# Reading the interface between a minibinder and RimI

A protein surface crowded with charges is awkward to bind. Water already suits it, so a partner must make up for the water it displaces with well-placed polar groups and a close fit. Our target, the ribosomal protein S18 acetylase RimI from the Terrabacteria group, posed this problem at a site where helices rich in glutamate and arginine adjoin a long loop.

Target sequence: MTTEPNTSTGIRFAVPDDAPTAARLQVEFAVEFDSPTPSREVLTPRFRALIADASAFVLFAGAPPEPQGYAVVTLRPTVYCDGPLAVLDELYVGPGLRGAGIGTALLEHAIAEVRRRGGGEMHINVDEDDVDARRFYERQGFVNIEPGTDYRMLCYIREL

Starting minibinder, 87 residues: GLKESYSAEEILELLRKLLEYYGVEGAEEILERAEKVAEESEFAAYAIGTNLHVALSNVEKGIDLEFAETRFEYALYIIEEYYEELQ

Folding the sequences together gives this model.
Amino acid sequence: MTTEPNTSTGIRFAVPDDAPTAARLQVEFAVEFDSPTPSREVLTPRFRALIADASAFVLFAGAPPEPQGYAVVTLRPTVYCDGPLAVLDELYVGPGLRGAGIGTALLEHAIAEVRRRGGGEMHINVDEDDVDARRFYERQGFVNIEPGTDYRMLCYIREL
Amino acid sequence: GLKESYSAEEILELLRKLLEYYGVEGAEEILERAEKVAEESEFAAYAIGTNLHVALSNVEKGIDLEFAETRFEYALYIIEEYYEELQ
């Protein structure tokens, strides 16, 4: 973990004043993948609150003021262990920068922080047809099939 | 089920079985690289170990063998990528 590539990519925690930058990246992410998202005006205060919350953190990759990517992690209590359960809510690296290990570096740092906070498990939801994302997470040791089974675990959702 | 971590020794045990099963040439060099990567990076060790664990368990049960081979190939890729970064 402490061994970095020869080319160093700076991974840093966002502070609340970085909320506009996080909101911009979230919109860029949504636009690239043709996903609905709230406006920057709506997202900025939500990110400010989230970054200030002890139950979440945001990481940036790259030097200010223009990060190359970001990760959003939320943590929640669980009855199954003493530490929190982490969810990797967002992981995004800007176009033209992929393949340089930035996504891996963001994920490594996110996992290290979750472990520092006492967490032992991280979840990520990935669409079945997003083969590139699935390959990336599987290469990082994420599974959607328990060893010795032949079916995938599923996430079901319902609007309330 | 899945382990919380994998030691270099555990990784070598899993890897040796799969290298033999798939008949991979150059197995000794791959094992040496895997050992070094696993000793240097707990993150890489977990990624390698998990993929090998899933692959071997499916191979031993004779289920979803194409998926198992894919997971084995990911483990080899992880070993090579991290090994090159150590140089």
């Amino acid at each position: 973990m402490t061994t970095e590539p020869n080319t160093s990519t700076g991974i840093r925690f966002a502070v609340p004043d970085d909320a506009p930058t996080a909101a911009r990246l979230q919109v860029e992410f949504a636009v690239e993948f043709d996903s609905p998202t709230p406006s920057r005006e709506v997202l900025t205060p939500r990110f400010r609150a989230l970054i200030a919350d002890a139950s979440a953190f945001v990481l940036f990759a790259g030097a200010p003021p223009e990060p190359q990517g970001y990760a959003v992690v939320t943590l929640r209590p669980t009855v199954y262990c003493d530490g929190p359960l982490a969810v990797l809510d967002e992981l995004y690296v800007g176009p033209g920068l992929r393949g340089a290990g930035i996504g891996t570096a963001l994920l490594e740092h996110a996992i290290a922080e979750v472990r520092r906070r006492g967490g032992g498990e991280m979840h990520i939801n990935v669409d079945e047809d997003d083969v590139d994302a699935r390959r990336f997470y599987e290469r990082q040791g994420f599974v959607n099939i328990e060893p010795g089974t032949d079916y995938r675990m599923l996430c079901y959702i319902r609007e309330l | 089920g899945l382990k919380e971590s994998y030691s270099a020794e555990e990784i070598l045990e899993l890897l040796r079985k799969l290298l033999e099963y798939y008949g991979v040439e150059g197995a000794e060099e791959i094992l040496e690289r895997a050992e070094k990567v696993a000793e240097e990076s707990e993150f890489a060790a977990y990624a390698i170990g998990t993929n090998l664990h899933v692959a071997l368990s499916n191979v031993e049960k004779g289920i979803d063998l194409e998926f198992a081979e894919t997971r084995f190939e990911y483990a080899l890729y992880i070993i090579e990528e991290y090994y090159e970064e150590l140089q």

Each candidate was one mutation away from the current lead, the best design up to that point, and was ranked against it. All structures and outcomes here were computed, and none was measured in a lab.

## A47S

A47 sat in the binder's third helix, with unknown contacts because the starting design had no reliable docking position. Serine was flagged for a possible loss of predicted affinity. Its placement was just as uncertain, leaving the loss unexplained.

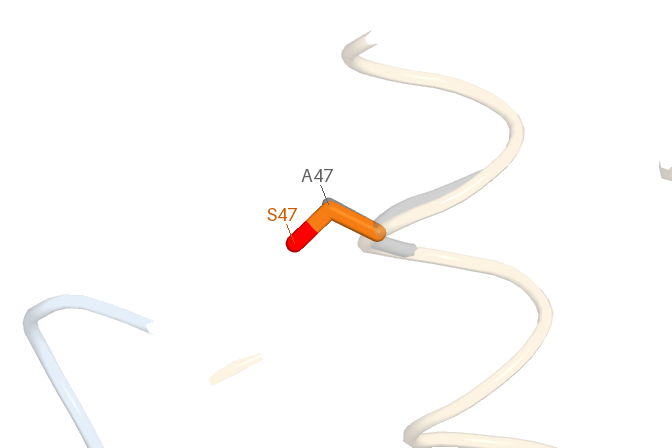
A47S with the old binder overlaid on the new pose, in gray for the old side chain and orange for the new; target residues, blue in close-ups, are too distant to appear here. Throughout, dashed lines are the polar contacts of just the one model drawn; only those that persist from model to model count as bonds in the text.

## Q87H

Q87, at the binder's C-terminal tip, likewise had no assignable partner. With histidine there, the binder was predicted to be a comparable hit to the current lead. It still lacked a dependable placement, and glutamine stayed.

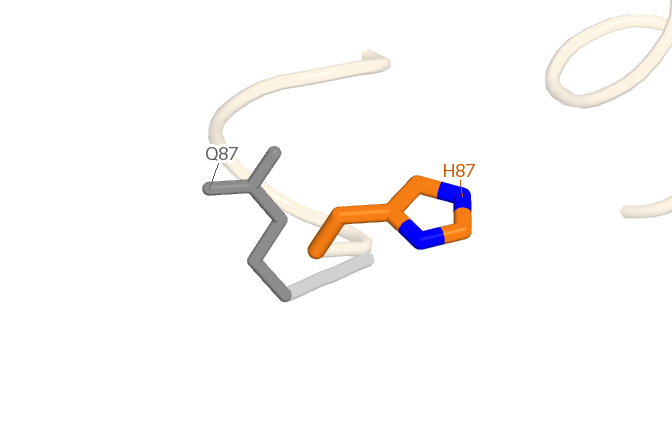
Q87H, with no target residue near enough to draw.

## R71T

Threonine replaced R71 in the binder's fourth helix, whose contacts were also unresolved. The mutation was predicted to weaken binding. It removed a long, charged side chain, but neither model was trustworthy enough to show why that mattered.

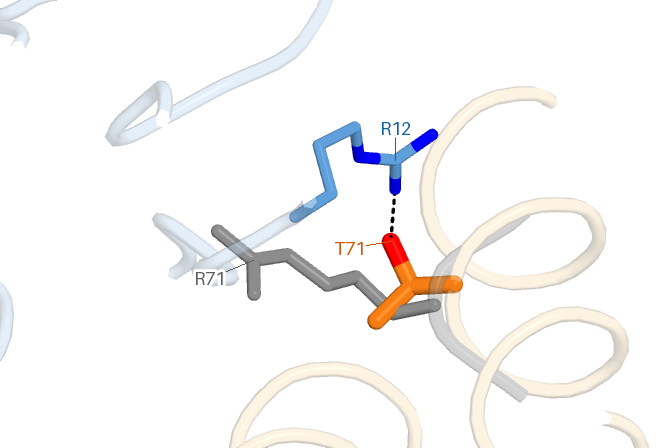
R71T and target R12, with the old binder overlaid on the new pose.

## F67E

F67, another helix 4 residue without known partners, became glutamate. Following this mutation, the modelled complex was far more stable, and the candidate became the current lead.

The binder now adopted a well-defined position, with E67 forming a salt bridge to target R152 despite the like charge of target E138 nearby. That pairing may have helped settle the binder, although removing phenylalanine could also have contributed.

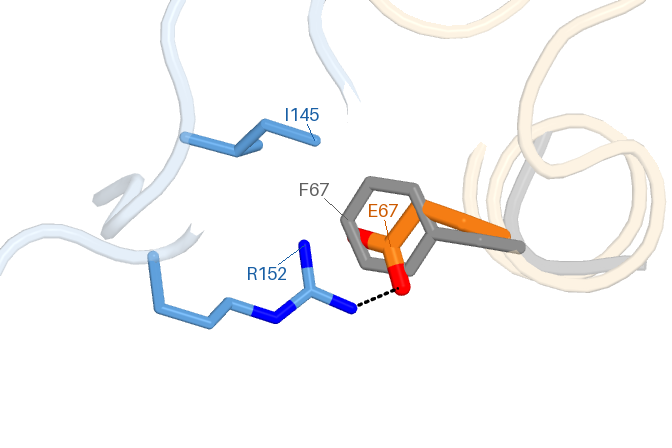
F67E beside target I145 and R152.

## T50Y

T50, in binder helix 3, rested against target G141. Tyrosine raised a flag for a possible large drop in predicted affinity, and threonine stayed. The variant no longer docked convincingly. Glycine lets a neighbouring helix approach closely, so there was probably no room for a bulky ring.

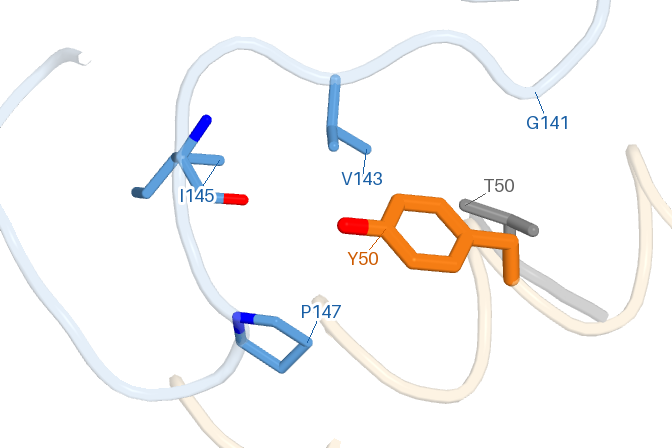
T50Y overlaid on the earlier pose, with target G141, V143, I145 and P147.

## I78V

I78, in binder helix 4, leaned on target R139. The valine version was a far weaker predicted hit than the current lead and had no reliable placement. Valine is one carbon smaller, and it may have given up contact with the arginine while offering nothing in exchange.

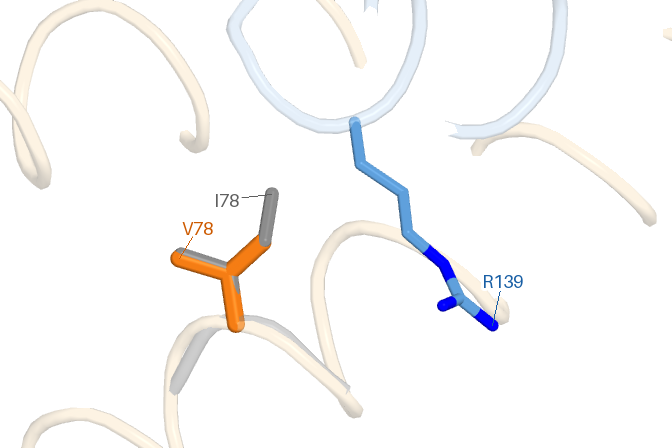
I78V overlaid on the earlier pose, next to target R139.

## F43V

The ring of F43, in binder helix 3, nestled among target E108, I111 and Q140. F43V sharply weakened computed binding, and the binder's position became uncertain. A short, branched side chain probably could not span the surface that the ring had covered.

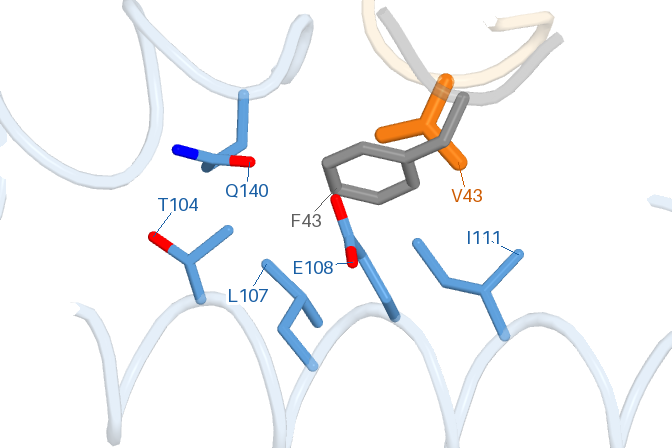
F43V among target T104, L107, E108, I111 and Q140.

## F43Y

Tyrosine added a hydroxyl to the same binder ring, which lay against target E108, I111 and Q140. After this change, the complex was predicted to be much less stable, again without a credible docking position. The hydroxyl may have crowded the patch or been buried without a partner. Phenylalanine remained.

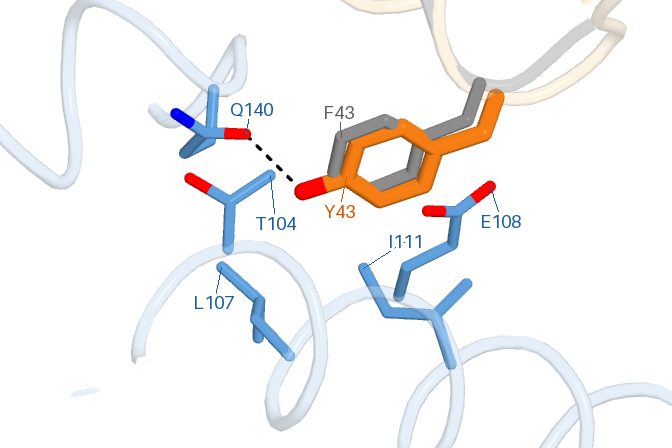
F43Y facing target T104, L107, E108, I111 and Q140.

## D64N

D64, in the binder loop before helix 4, formed a salt bridge with target R152. Its neutral counterpart, asparagine, was flagged for a possible gain in predicted affinity and was carried forward.

N64 gave up the bridge and settled against target D150, while binder E67 gained contact with target I145. Removing a negative charge near D150 plausibly eased repulsion, and E67 was still there to pair with R152.

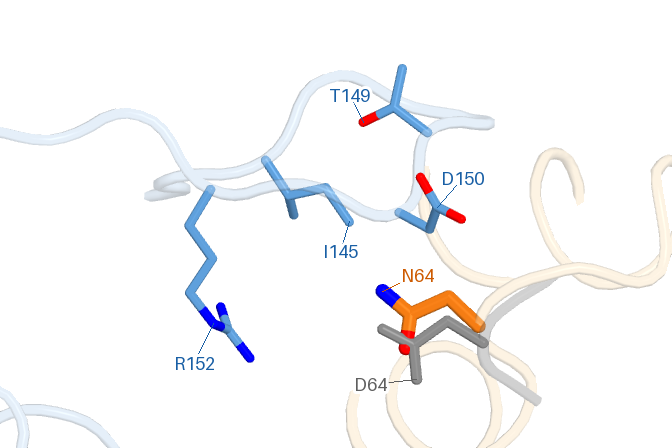
D64N with target I145, T149, D150 and R152.

## I78T

Binder I78, which touched target R139, was next changed to threonine. This binder was a stronger predicted hit and became the current lead.

T78 made a hydrogen bond to the backbone of R139, although binder R71 lost one to the backbone of target E138. Threonine is about the size of valine, which had fared badly in the preceding lead, so its hydroxyl was the likely advantage.

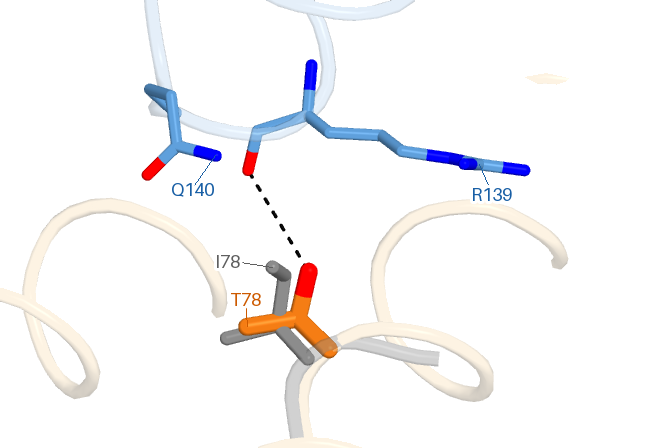
I78T beside target R139 and Q140.

## E67W

Binder E67 lay against target I145 and paired with target R152. Tryptophan left predicted binding about unchanged, so glutamate stayed.

W67 kept the I145 contact but lost the salt bridge. Elsewhere, binder N51 and R71 gained hydrogen bonds to the target backbone, binder I63 shifted from target G148 to D150, and binder H53 left target P147. These changes may have balanced out, suggesting that the bridge was replaceable in this lead.

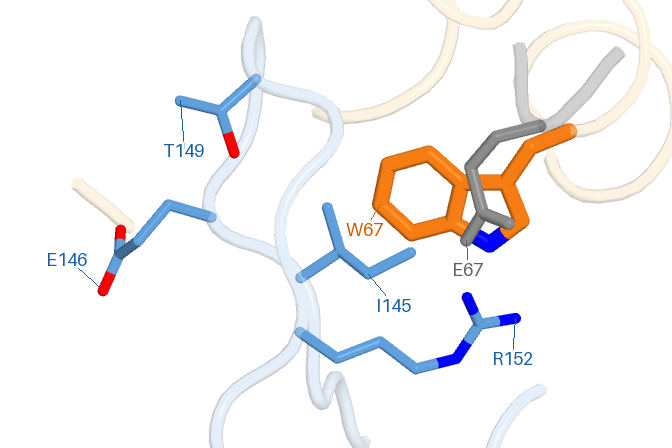
E67W with target I145, E146, T149 and R152.

## F43K

Binder F43, by now touching target L107, E108, I111 and Q140, was exchanged for lysine. The resulting complex was far less stable in the prediction.

K43 formed a salt bridge with E108 but lost the ring's other partners. New contacts from binder Y46, K61 and Y74 did not make up the difference. A charge pair was apparently a poor substitute for covering a partly nonpolar patch.

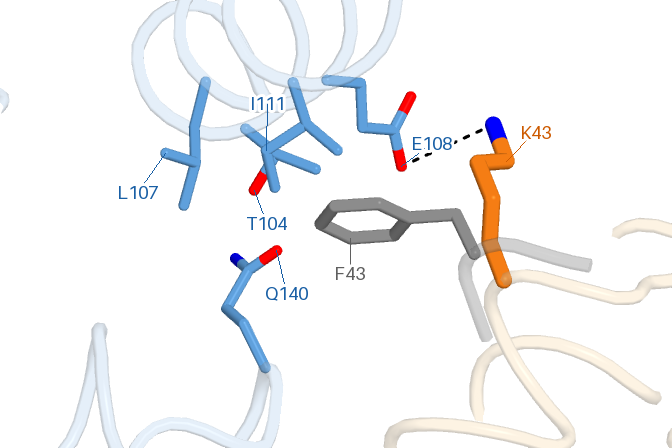
F43K among target T104, L107, E108, I111 and Q140.

## Y77E

Y77, in binder helix 4, lay against target R139. Glutamate drew a flag for a possible rise in predicted affinity and joined the current lead.

E77 formed salt bridges with target R135 and R139. Binder E81 also paired with R139, and binder R71 regained its hydrogen bond to the backbone of target E138. The neighbouring arginines seemed better served by an opposite charge than by a ring.

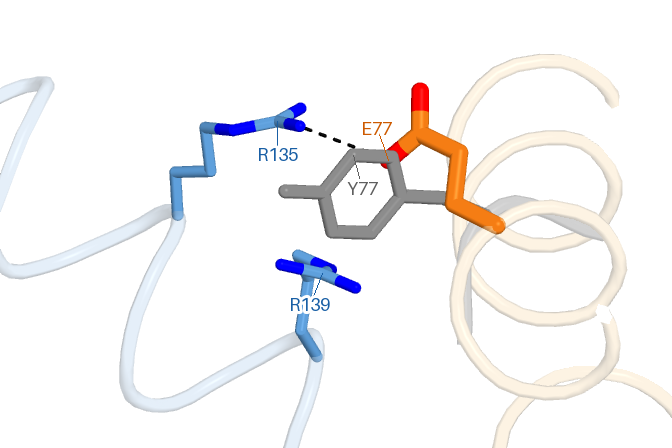
Y77E facing target R135 and R139.

## R71N

Binder R71 now donated hydrogen bonds to the backbone of target E138 and F142 and pressed against E138 and V143. With asparagine instead, the binder was a far weaker predicted hit than the current lead.

N71 made no lasting contact with the target, probably because it was too short. Binder H53 and N58 also lost their hold on the target loop, although binder Y46, V54 and K61 gained contacts there.

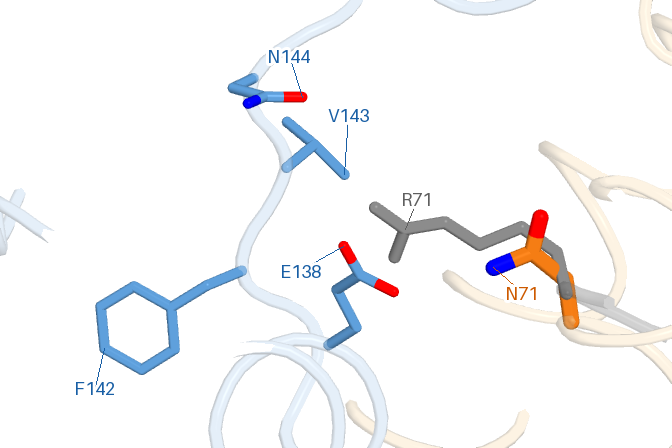
R71N with target E138, F142, V143 and N144.

## E85D

E85, near the end of binder helix 4, had no consistent target partner. Shortening it to aspartate left computed binding essentially unchanged, and the mutation was not kept. D85 found no steady partner either, as might be expected outside the interface.

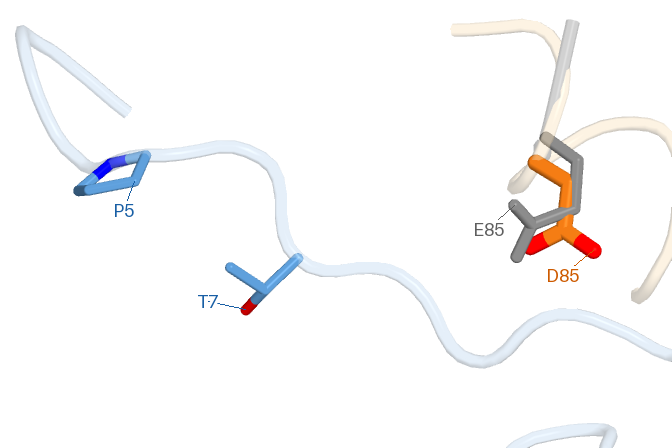
E85D with target P5 and T7.

## R71Y

Tyrosine took the place of binder R71, which bonded to the backbone of target E138 and F142 and touched V143. Following the mutation, the modelled complex was less stable, so arginine stayed.

Y71 still rested on E138 but made neither hydrogen bond. Binder N58 lost its contacts with target G148 and T149, while binder K61 gained a bond to the G148 backbone. The ring seemingly preserved some packing without replacing arginine's hydrogen bond donors.

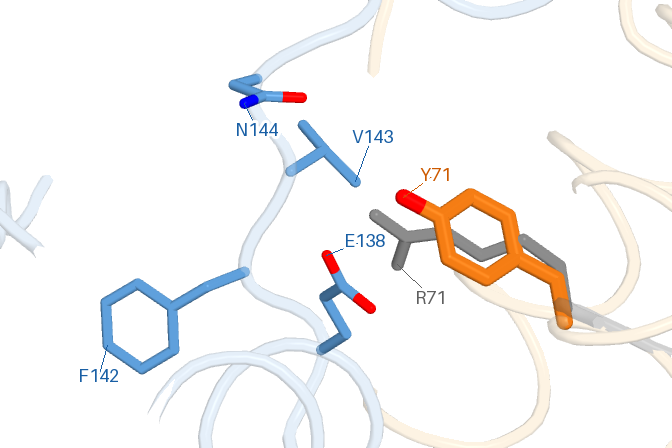
R71Y beside target E138, F142, V143 and N144.

## D64N, F67E, Y77E and I78T together

The best design overall carried these four mutations. Its predicted binding ranked far above that of the start, and its interface was modelled with confidence.

Final sequence: GLKESYSAEEILELLRKLLEYYGVEGAEEILERAEKVAEESEFAAYAIGTNLHVALSNVEKGINLEEAETRFEYALETIEEYYEELQ

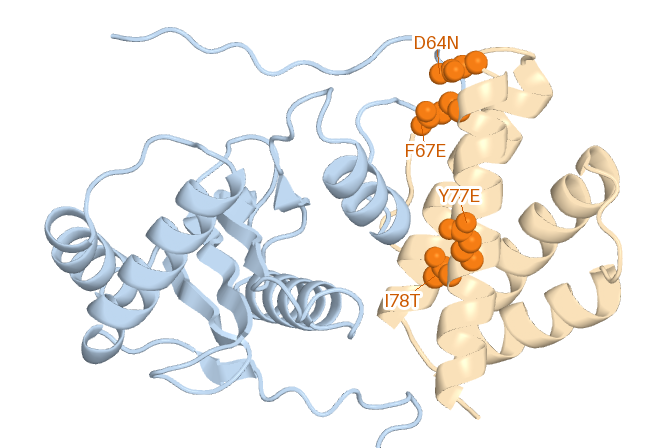
The final complex, with RimI in pale blue, the binder in pale orange and the side chains that differ from the start as orange spheres.

## What RimI wants from a binder

On binder helix 3, the predictions favored a close fit: phenylalanine at 43 over the patch around target L107 and I111, and a compact threonine at 50 against target G141. Valine, tyrosine and lysine at 43, and tyrosine at 50, were all heavily disfavored.

On helix 4, they favored well-placed polar groups. Arginine at 71 and threonine at 78 reached the target backbone, while glutamate at 77 matched target R135 and R139. Glutamate at 67 paired with target R152, though tryptophan did about as well in a later lead. In the binder loop, neutral asparagine at 64 was preferred to an acid near target D150.

The models argued against giving up arginine's reach and hydrogen bonds at 71, or shrinking 78 without adding a polar contact. They also suggested judging each salt bridge by its surroundings, since one that displaced broad packing or sat near a like charge could cost more than it returned.